Designing a minibinder against a cupin-superfamily mannose-6-phosphate isomerase-like protein

The target, a mannose-6-phosphate isomerase-like protein from Pseudomonadota: MKASLSELLARIPGAPSPQSPAAERFAQGFSHGSMSVGLYAPAGSDLQQPHRRDELYIIQAGAGELVIAEVRHAFVAGDVFFVGSGVEHRFENFSADFSTWVIFWGPAGGESQT

The starting binder, 85 residues long: SNAARQLLELSRANLRFAQQVLRLLRRRRGSGPAKAAVAALDRATQNPHEPPAPEEGTAESDERWVRAVIRRNRRRIRELERELQ

Here is the predicted structure of the unmutated complex.
């Protein structure tokens, strides 16, 4: 399975959603089992609510900051972040061309370590 | 400014709902009503890019997530109130 960056970017902005009243800034790529891959390109401010599942961000373009549990991390394209289930986080001070791959997997509450 | 007021109203609703869920979680930990309340909050705050969780969380992970919802929406309320003043 392949997720095309250009095709997904062309779908953003999408229709409004309850937590993004102006326009949706996410496009779904593909899924397998519990895992899903999509592209997120917030504009202005990051309107997301905290997530119940484990996730990765793989920064596709741009620069900015990701605040994870109140610890501020600068990022550039190519950087990878893990954010565990239920951990509050937000993108801030990001460039207009910012976009990131988003991968979710596992149960609500996240996976246990072995 | 109208968009900011809409987001403020949404954030206040999210906060009130999450606070109610937290009280139920702490009073009735692990109960059917507490689990149903968590699921209702999840639906009300669901991000389009997060698919529905296939399995229920534990009481501990649910509380951690509900507290994160409270923190996020409190911050957003403070920011929006400052912008609108």
């Amino acid at each position: 399975m392949k997720a095309s960056l250009s095709e997904l970017l062309a779908r953003i902005p999408g229709a409004p959603s309850p937590q993004s009243p102006a326009a949706e800034r996410f496009a779904q790529g593909f899924s397998h089992g519990s895992m899903s891959v999509g592209l997120y390109a917030p504009a202005g401010s990051d309107l997301q609510q905290p997530h119940r599942r484990d996730e990765l961000y793989i920064i596709q373009a741009g620069a900015g900051e990701l605040v994870i549990a109140e610890v501020r991390h600068a990022f550039v394209a190519g950087d990878v972040f893990f954010v565990g289930s239920g951990v509050e986080h937000r993108f801030e001070n990001f460039s207009a061309d910012f976009s990131t791959w988003v991968i979710f997997w596992g149960p609500a509450g996240g996976e246990s370590q072995t | 400014s109208n968009a900011a007021r809409q987001l403020l109203e949404l954030s206040r609703a999210n906060l009130r709902f999450a606070q109610q869920v937290l009280r139920l979680l702490r009073r009735r930990r692990g109960s059917g009503p507490a689990k149903a309340a968590v699921a209702a909050l999840d639906r009300a705050t669901q991000n389009p890019h997060e698919p529905p969780a296939p399995e229920e969380g534990t009481a501990e992970s649910d509380e951690r997530w509900v507290r994160a919802v409270i923190r996020r929406n409190r911050r957003r309320i403070r920011e929006l109130e400052r912008e609108l003043q």

The site consisted mostly of target loops, centred on Leu47 to Arg53 and flanked by Gln19, Pro21, Gly86 and Pro107 to Gly109. The binder met it with three helices and a long loop between helices 2 and 3. All structures and outcomes here were predictions, with no affinity measurements behind them.

1. The first design carried N47H+E50D+D62Y. Binder loop residues Asn47 and Glu50 had hydrogen-bonded to target His51, and Asp62 in helix 3 had formed a salt bridge with target Arg52. Probably, these substitutions left the binder holding on far less tightly. No reliable placement emerged, so the loss of those polar contacts was only a plausible cause.

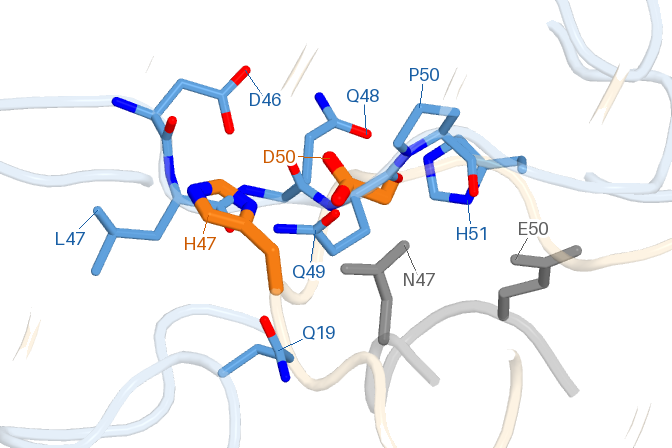
N47H+E50D overlaid on the earlier pose near target Gln49 and His51, with old side chains gray, new ones orange and target residues blue. These views use one predicted model apiece and draw its polar contacts as dashes; the text goes by what most predictions agree on, which may be fewer bonds.

2. P51I+W65V replaced a binder loop proline touching target Ser36 and a helix 3 tryptophan lying against target Pro50, Arg52 and Gly86. The complex was likely looser than with the starting binder. Ile51 only grazed the target, and Val65 lost both packing and a hydrogen bond at target Pro50, suggesting that valine was too small.

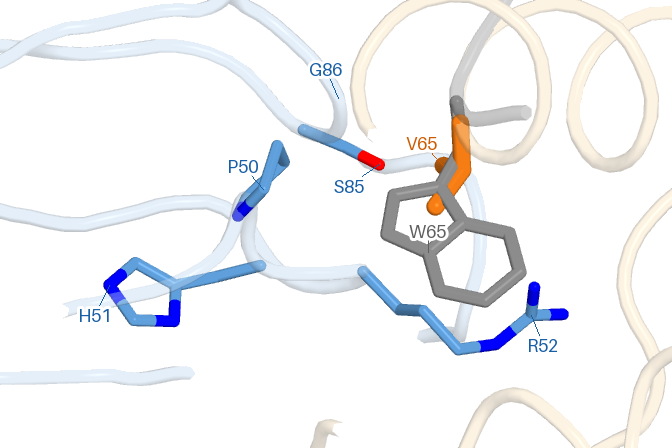
W65V beside target Pro50, Arg52 and Gly86.

3. In R26E+N73Q, binder Arg26 in helix 1 had lacked a lasting partner, while Asn73 in helix 3 had hydrogen-bonded to target Gln49. In prediction, the mutant looked like a step backward. Gln73 kept that bond, but binder Arg72 lost one to target Asp46; the contacts offered no clear explanation.

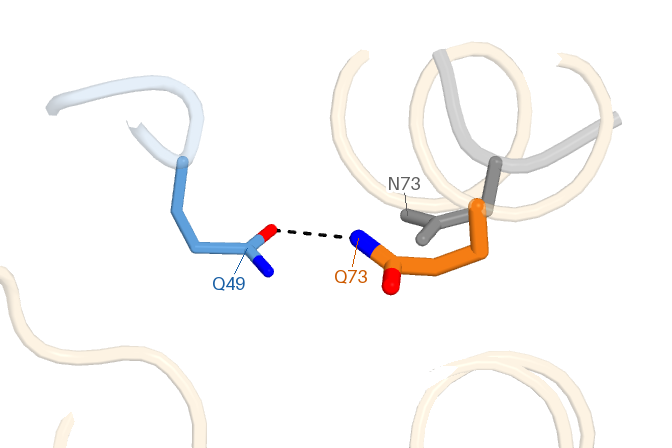
N73Q beside target Gln49.

4. A53E+R64L+N73D changed binder residues that had met target Arg53 and Ala108, the Ser85 backbone, and Gln49, respectively. Binding was predicted to weaken. Asp73 retained its hydrogen bond, but Glu53 and Leu64 merely brushed the target, which may have accounted for the decline.

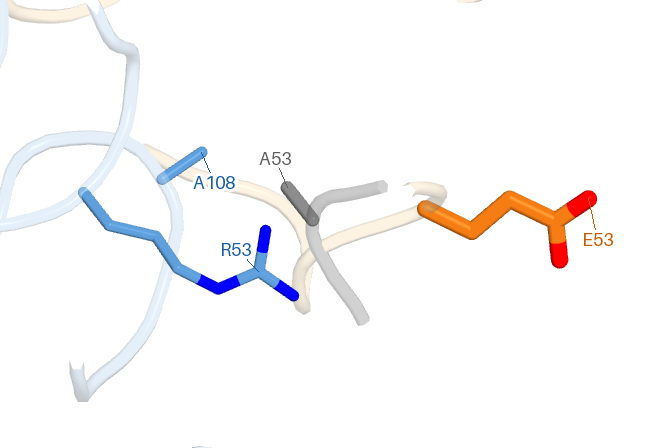
A53E near target Arg53 and Ala108.

5. W65Y+V69W altered two helix 3 residues resting on target Pro50. The modelled complex was likely looser than the starting one. Binder Tyr65 lay against target His51 and Arg52, and Trp69 hydrogen-bonded to target Gln49. Neither covered Pro50, apparently giving up useful nonpolar packing.

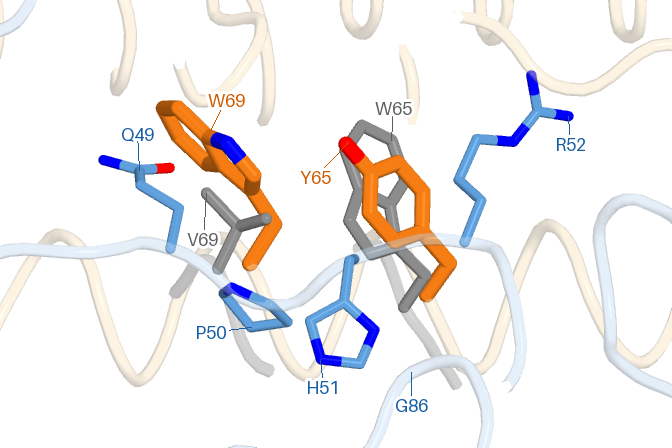
W65Y+V69W around target Gln49, Pro50 and Arg52.

6. V69I+R72A+R75Q also lay in helix 3. Binder Val69 and Arg72 had touched target Pro50, Arg72 had bonded to the target backbone, and Arg75 had paired with target Glu70. The predicted result looked like a wash. Ile69 and Ala72 still touched Pro50. Both arginines had sat near target Arg90, so reduced repulsion perhaps offset the lost bonds.

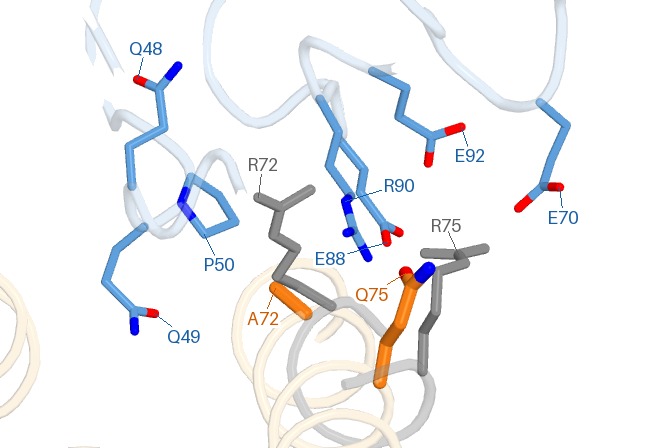
R72A+R75Q near target Pro50, Glu70 and Arg90.

7. E55D+R76L replaced a binder loop glutamate touching target Pro107 and a helix 3 arginine that had packed against target Leu47 and bonded to its backbone. The pair was predicted to tighten binding and was carried forward. Asp55 added a hydrogen bond to the backbone of target Ala108, while Leu76 gave Leu47 a nonpolar partner. Either could have helped.

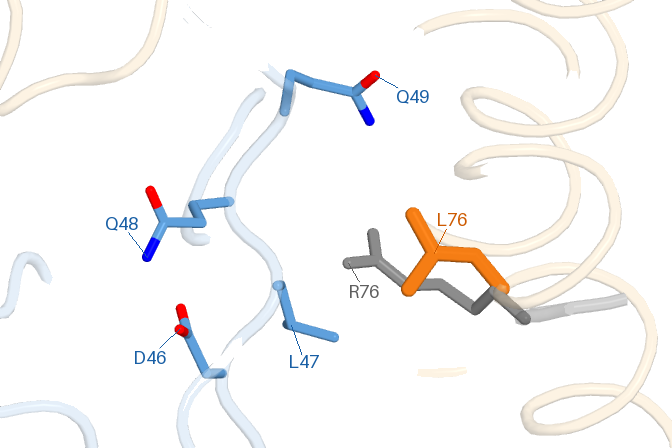
R76L beside target Leu47.

8. Before V38Y+S61N, binder Val38 in helix 2 had grazed target Arg52, and Ser61 in helix 3 had touched target Gly109. The computed complex was likely looser than with design 7, the best design so far. Tyr38 leaned on Arg52, but Asn61 disengaged and binder Asp55 lost target Pro107 and Ala108, which possibly outweighed that gain.

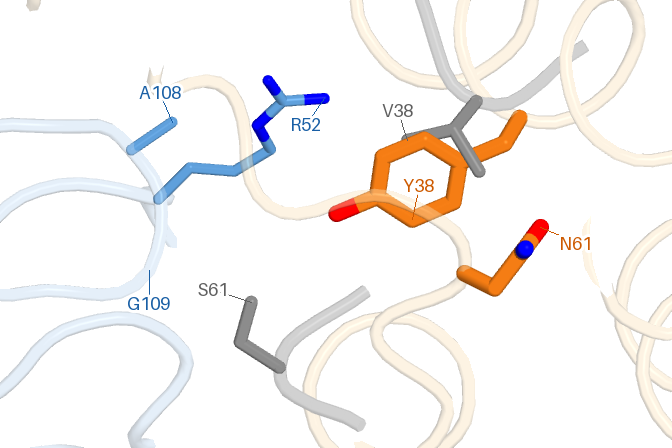
V38Y+S61N near target Arg52, Ala108 and Gly109.

9. H49I+A53V+R72T came next. In the binder loop, His49 had contacted target Phe26, Tyr40, Gln48 and Phe104, and Ala53 target Arg53; binder Arg72 had bonded to the backbone of target Asp46 and Gln48. In prediction, the mutant looked like an improvement, and all three substitutions were kept. The binder shifted: Ile49 made little contact, Val53 spanned target Ser34, Arg53 and Pro107, and Thr72 rested on target Gln49 and Pro50. Broader loop packing and less repulsion from target Arg90 may both have contributed.

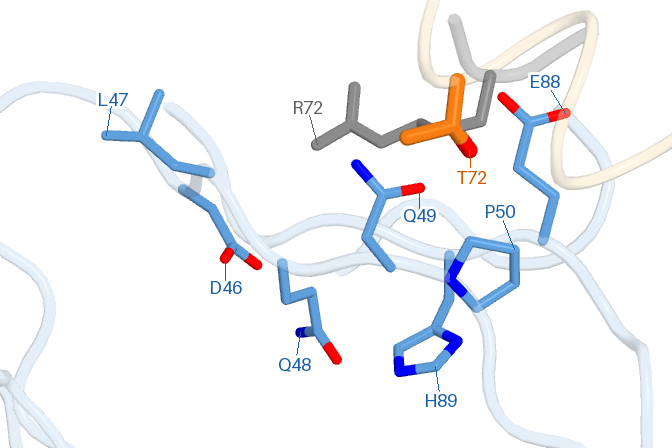
R72T near target Asp46, Gln49 and Pro50.

10. L10R+V53A changed a helix 1 leucine touching target Gln19 and reverted the newly packed valine. The binder was expected to hold less tightly than design 9, now the best design so far. Arg10 moved to target Pro18, and Ala53 met target Arg53 and Ala108. Binder Pro54 and Asp55 lost their bonds to target Ala108 and Arg52, suggesting a less well seated loop.

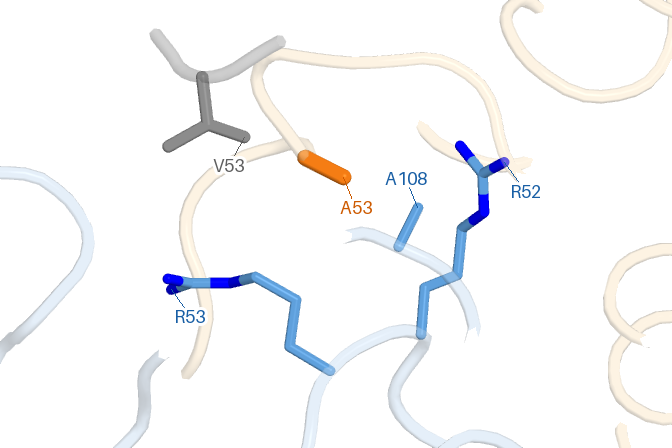
V53A near target Arg53 and Ala108, with the old binder overlaid on the new pose.

11. In N14Y+E50D+D62P, binder Asn14 and Glu50 had only brushed target Gln49 and Arg53, whereas Asp62 had paired with target Arg52. The modelled complex was likely far looser. Tyr14 and Asp50 settled against target Gln49 and His51, but the salt bridge vanished. Proline, lacking a backbone amide hydrogen, may also have disturbed helix 3.

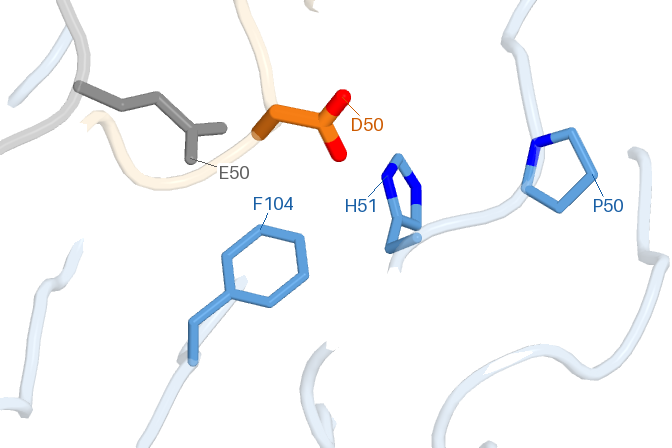
E50D near target His51 and Phe104, with the old binder overlaid on the new pose.

12. A3I+V53I+L76K changed binder Ala3, against target Pro21 and Ala22, the loop valine, and Leu76, against target Leu47. The mutant looked like a predicted setback. Ile3 and Lys76 kept those partners, but Ile53 traded target Ser34 and Pro107 for Arg52 and Ala108, hinting that a larger side chain fitted less well there.

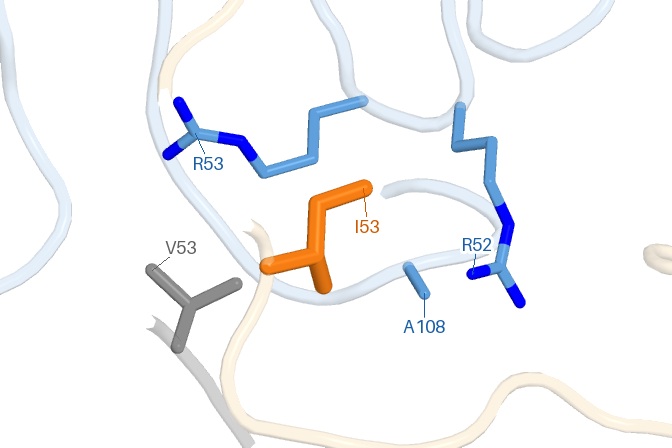
V53I near target Arg52, Arg53 and Ala108, with the old binder overlaid on the new pose.

13. V53A+V69L replaced binder valines that had touched target Ser34, Arg53 and Pro107, and target Pro50, respectively. Predicted binding weakened. Leu69 reached target Gln49 as well, but the binder shifted, Ala53 missed Ser34 and Pro107, and helix 1 lost some contact with target Pro21. Either loss could have mattered.

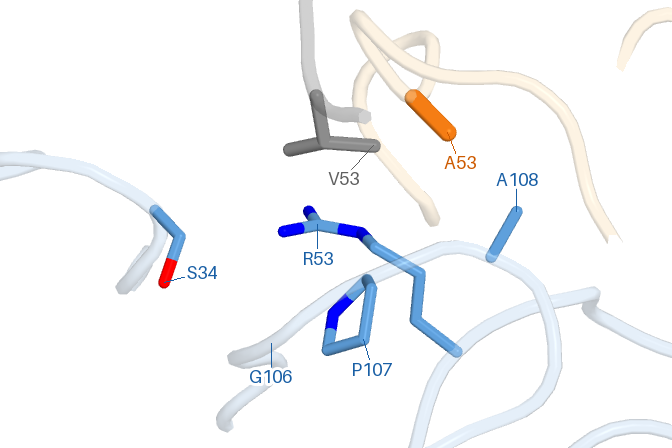
V53A among target Ser34, Arg53 and Pro107.

14. Before L7G+S61A+R71K, binder Leu7 had lain against target Pro21 and Leu47, Ser61 had grazed target Gly109, and Arg71 had paired with target Glu88. The computed complex was likely looser. Ala61 changed little and Lys71 paired with target Glu70 instead. Gly7 offered almost no packing and may have made helix 1 less stable.

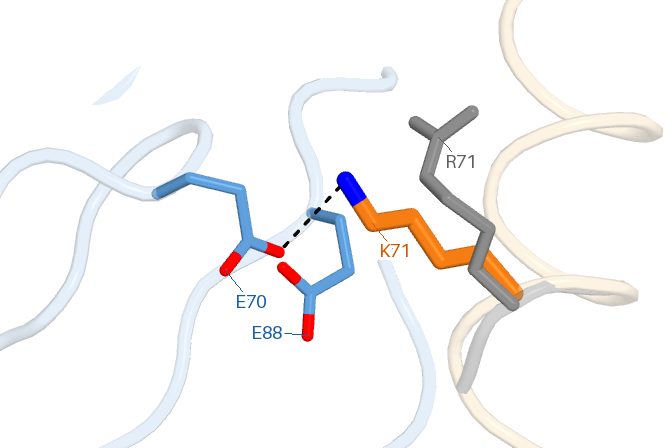
R71K near target Glu70 and Glu88.

15. A68H+V69M enlarged two helix 3 residues on target Pro50, the first also touching target Glu88. In prediction, this looked like a large step backward. Both still met Pro50, and His68 bonded to the backbone of target Gly86, but the pose moved and binder Leu7 left target Leu47. The added bulk probably displaced the binder.

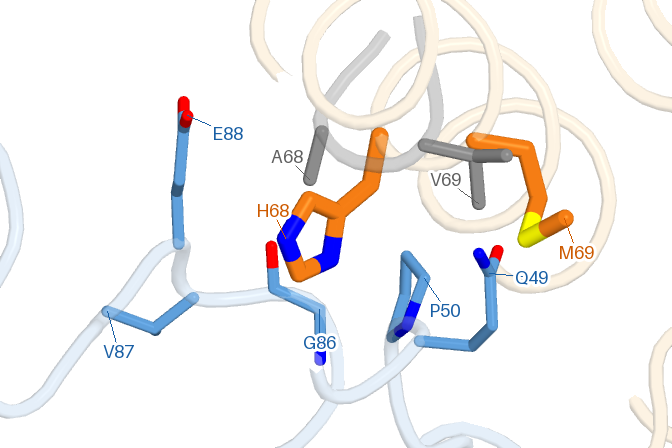
A68H+V69M near target Pro50, Gly86 and Glu88.

16. T45Y+W65V+A68M altered a helix 2 threonine touching target Gln49 and two binder residues around target Pro50. The substitutions were expected to weaken binding greatly. No dependable pose was found, though removing the tryptophan while adding bulk nearby plausibly spoiled the fit.

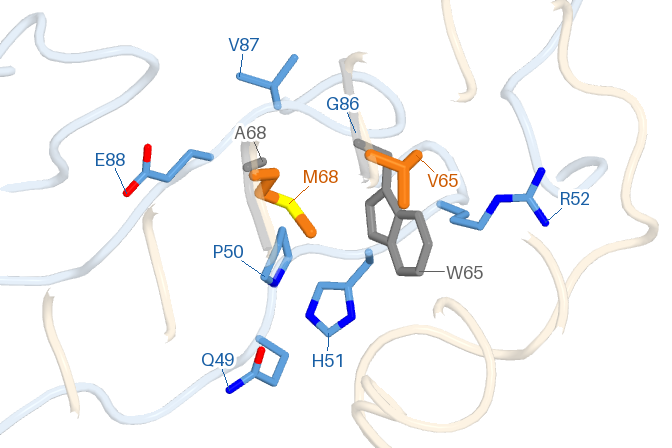
W65V+A68M overlaid on the earlier pose near target Pro50, Arg52 and Gly86.

17. P51E+V53A+T72K changed binder Pro51, which had skimmed target Gly33 and Arg53, the loop valine, and Thr72, which had rested on target Gln49 and Pro50. The modelled complex was likely looser. Glu51 hydrogen-bonded to target Gln28 and Arg53, and Lys72 to target Asp46, but Ala53 touched only target Ala108. The new bonds apparently did not repay the lost packing.

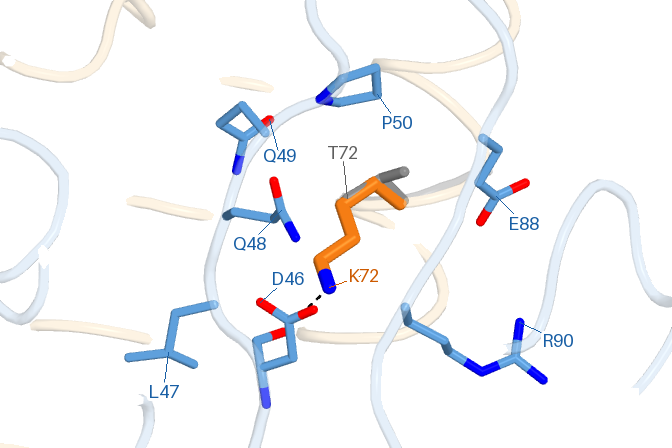
T72K near target Asp46, Leu47 and Pro50.

18. In L10D+R64E, binder Leu10 had leaned on target Gln19, and Arg64 had brushed target Ser85 and Gly86. The mutant looked like a large predicted setback. Glu64 remained peripheral, Asp10 found no stable partner, and the binder shifted, losing contacts with target Pro21 and Ala22. Helix 1 may have needed the nonpolar leucine to stay seated.

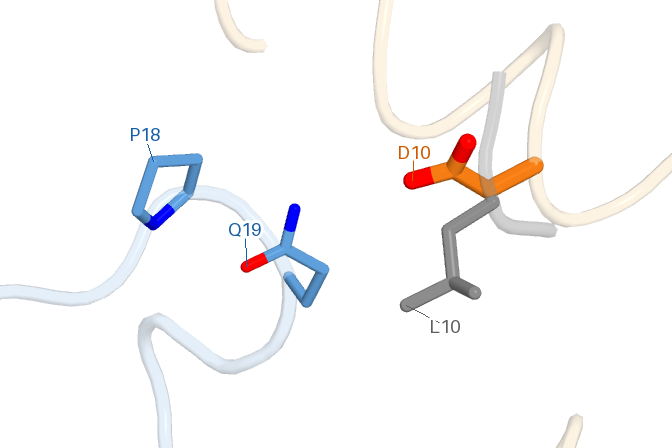
L10D near target Pro18 and Gln19.

19. V53A+T72K again replaced the binder valine at target Ser34, Arg53 and Pro107 and the threonine at target Gln49 and Pro50. Binding was predicted to be far weaker. Lys72 bonded to target Asp46, but the binder loop lost bonds to target Ala108 and Arg52, a possible cause. Design 17 differed only by P51E, which therefore seemed to soften the damage.

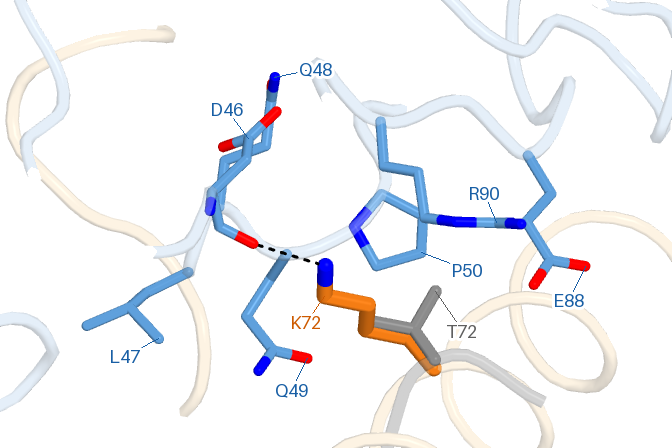
T72K near target Asp46, Pro50 and Arg90.

The best overall was design 9, carrying H49I+A53V+E55D+R72T+R76L and predicted to bind far better than the start: SNAARQLLELSRANLRFAQQVLRLLRRRRGSGPAKAAVAALDRATQNPIEPPVPDEGTAESDERWVRAVIRTNRRLIRELERELQ

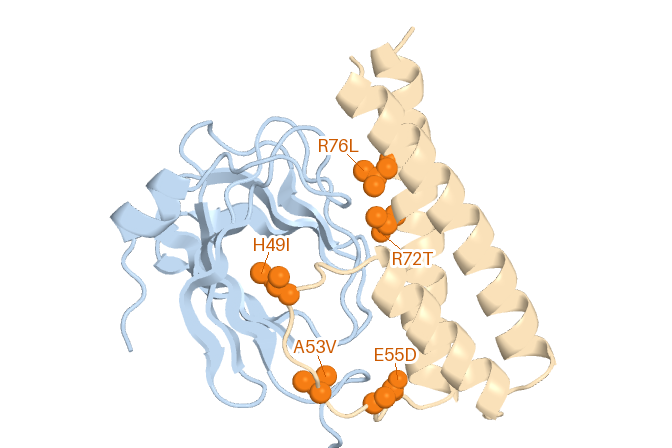
The final complex, with the target pale blue, the binder pale orange and substituted side chains as orange spheres.

The predictions favored a close fit around target Pro50, made by binder Trp65 and compact residues at 68, 69 and 72. They favored binder leucines at 7 and 76 against target Leu47, and at 10 against target Gln19, with Thr45 and Asn73 meeting target Gln49. Binder aspartates at 42, 55 and 62 paired with target Arg52. In the binder loop, valine appeared the best fit at 53, beside backbone hydrogen bonds to target Ala108.

The predictions disfavored shrinking binder Trp65, crowding positions 68 and 69, removing the acid at 62, and placing charge at 10 or lysine at 72. Because substitutions came in groups, these preferences remained inferences.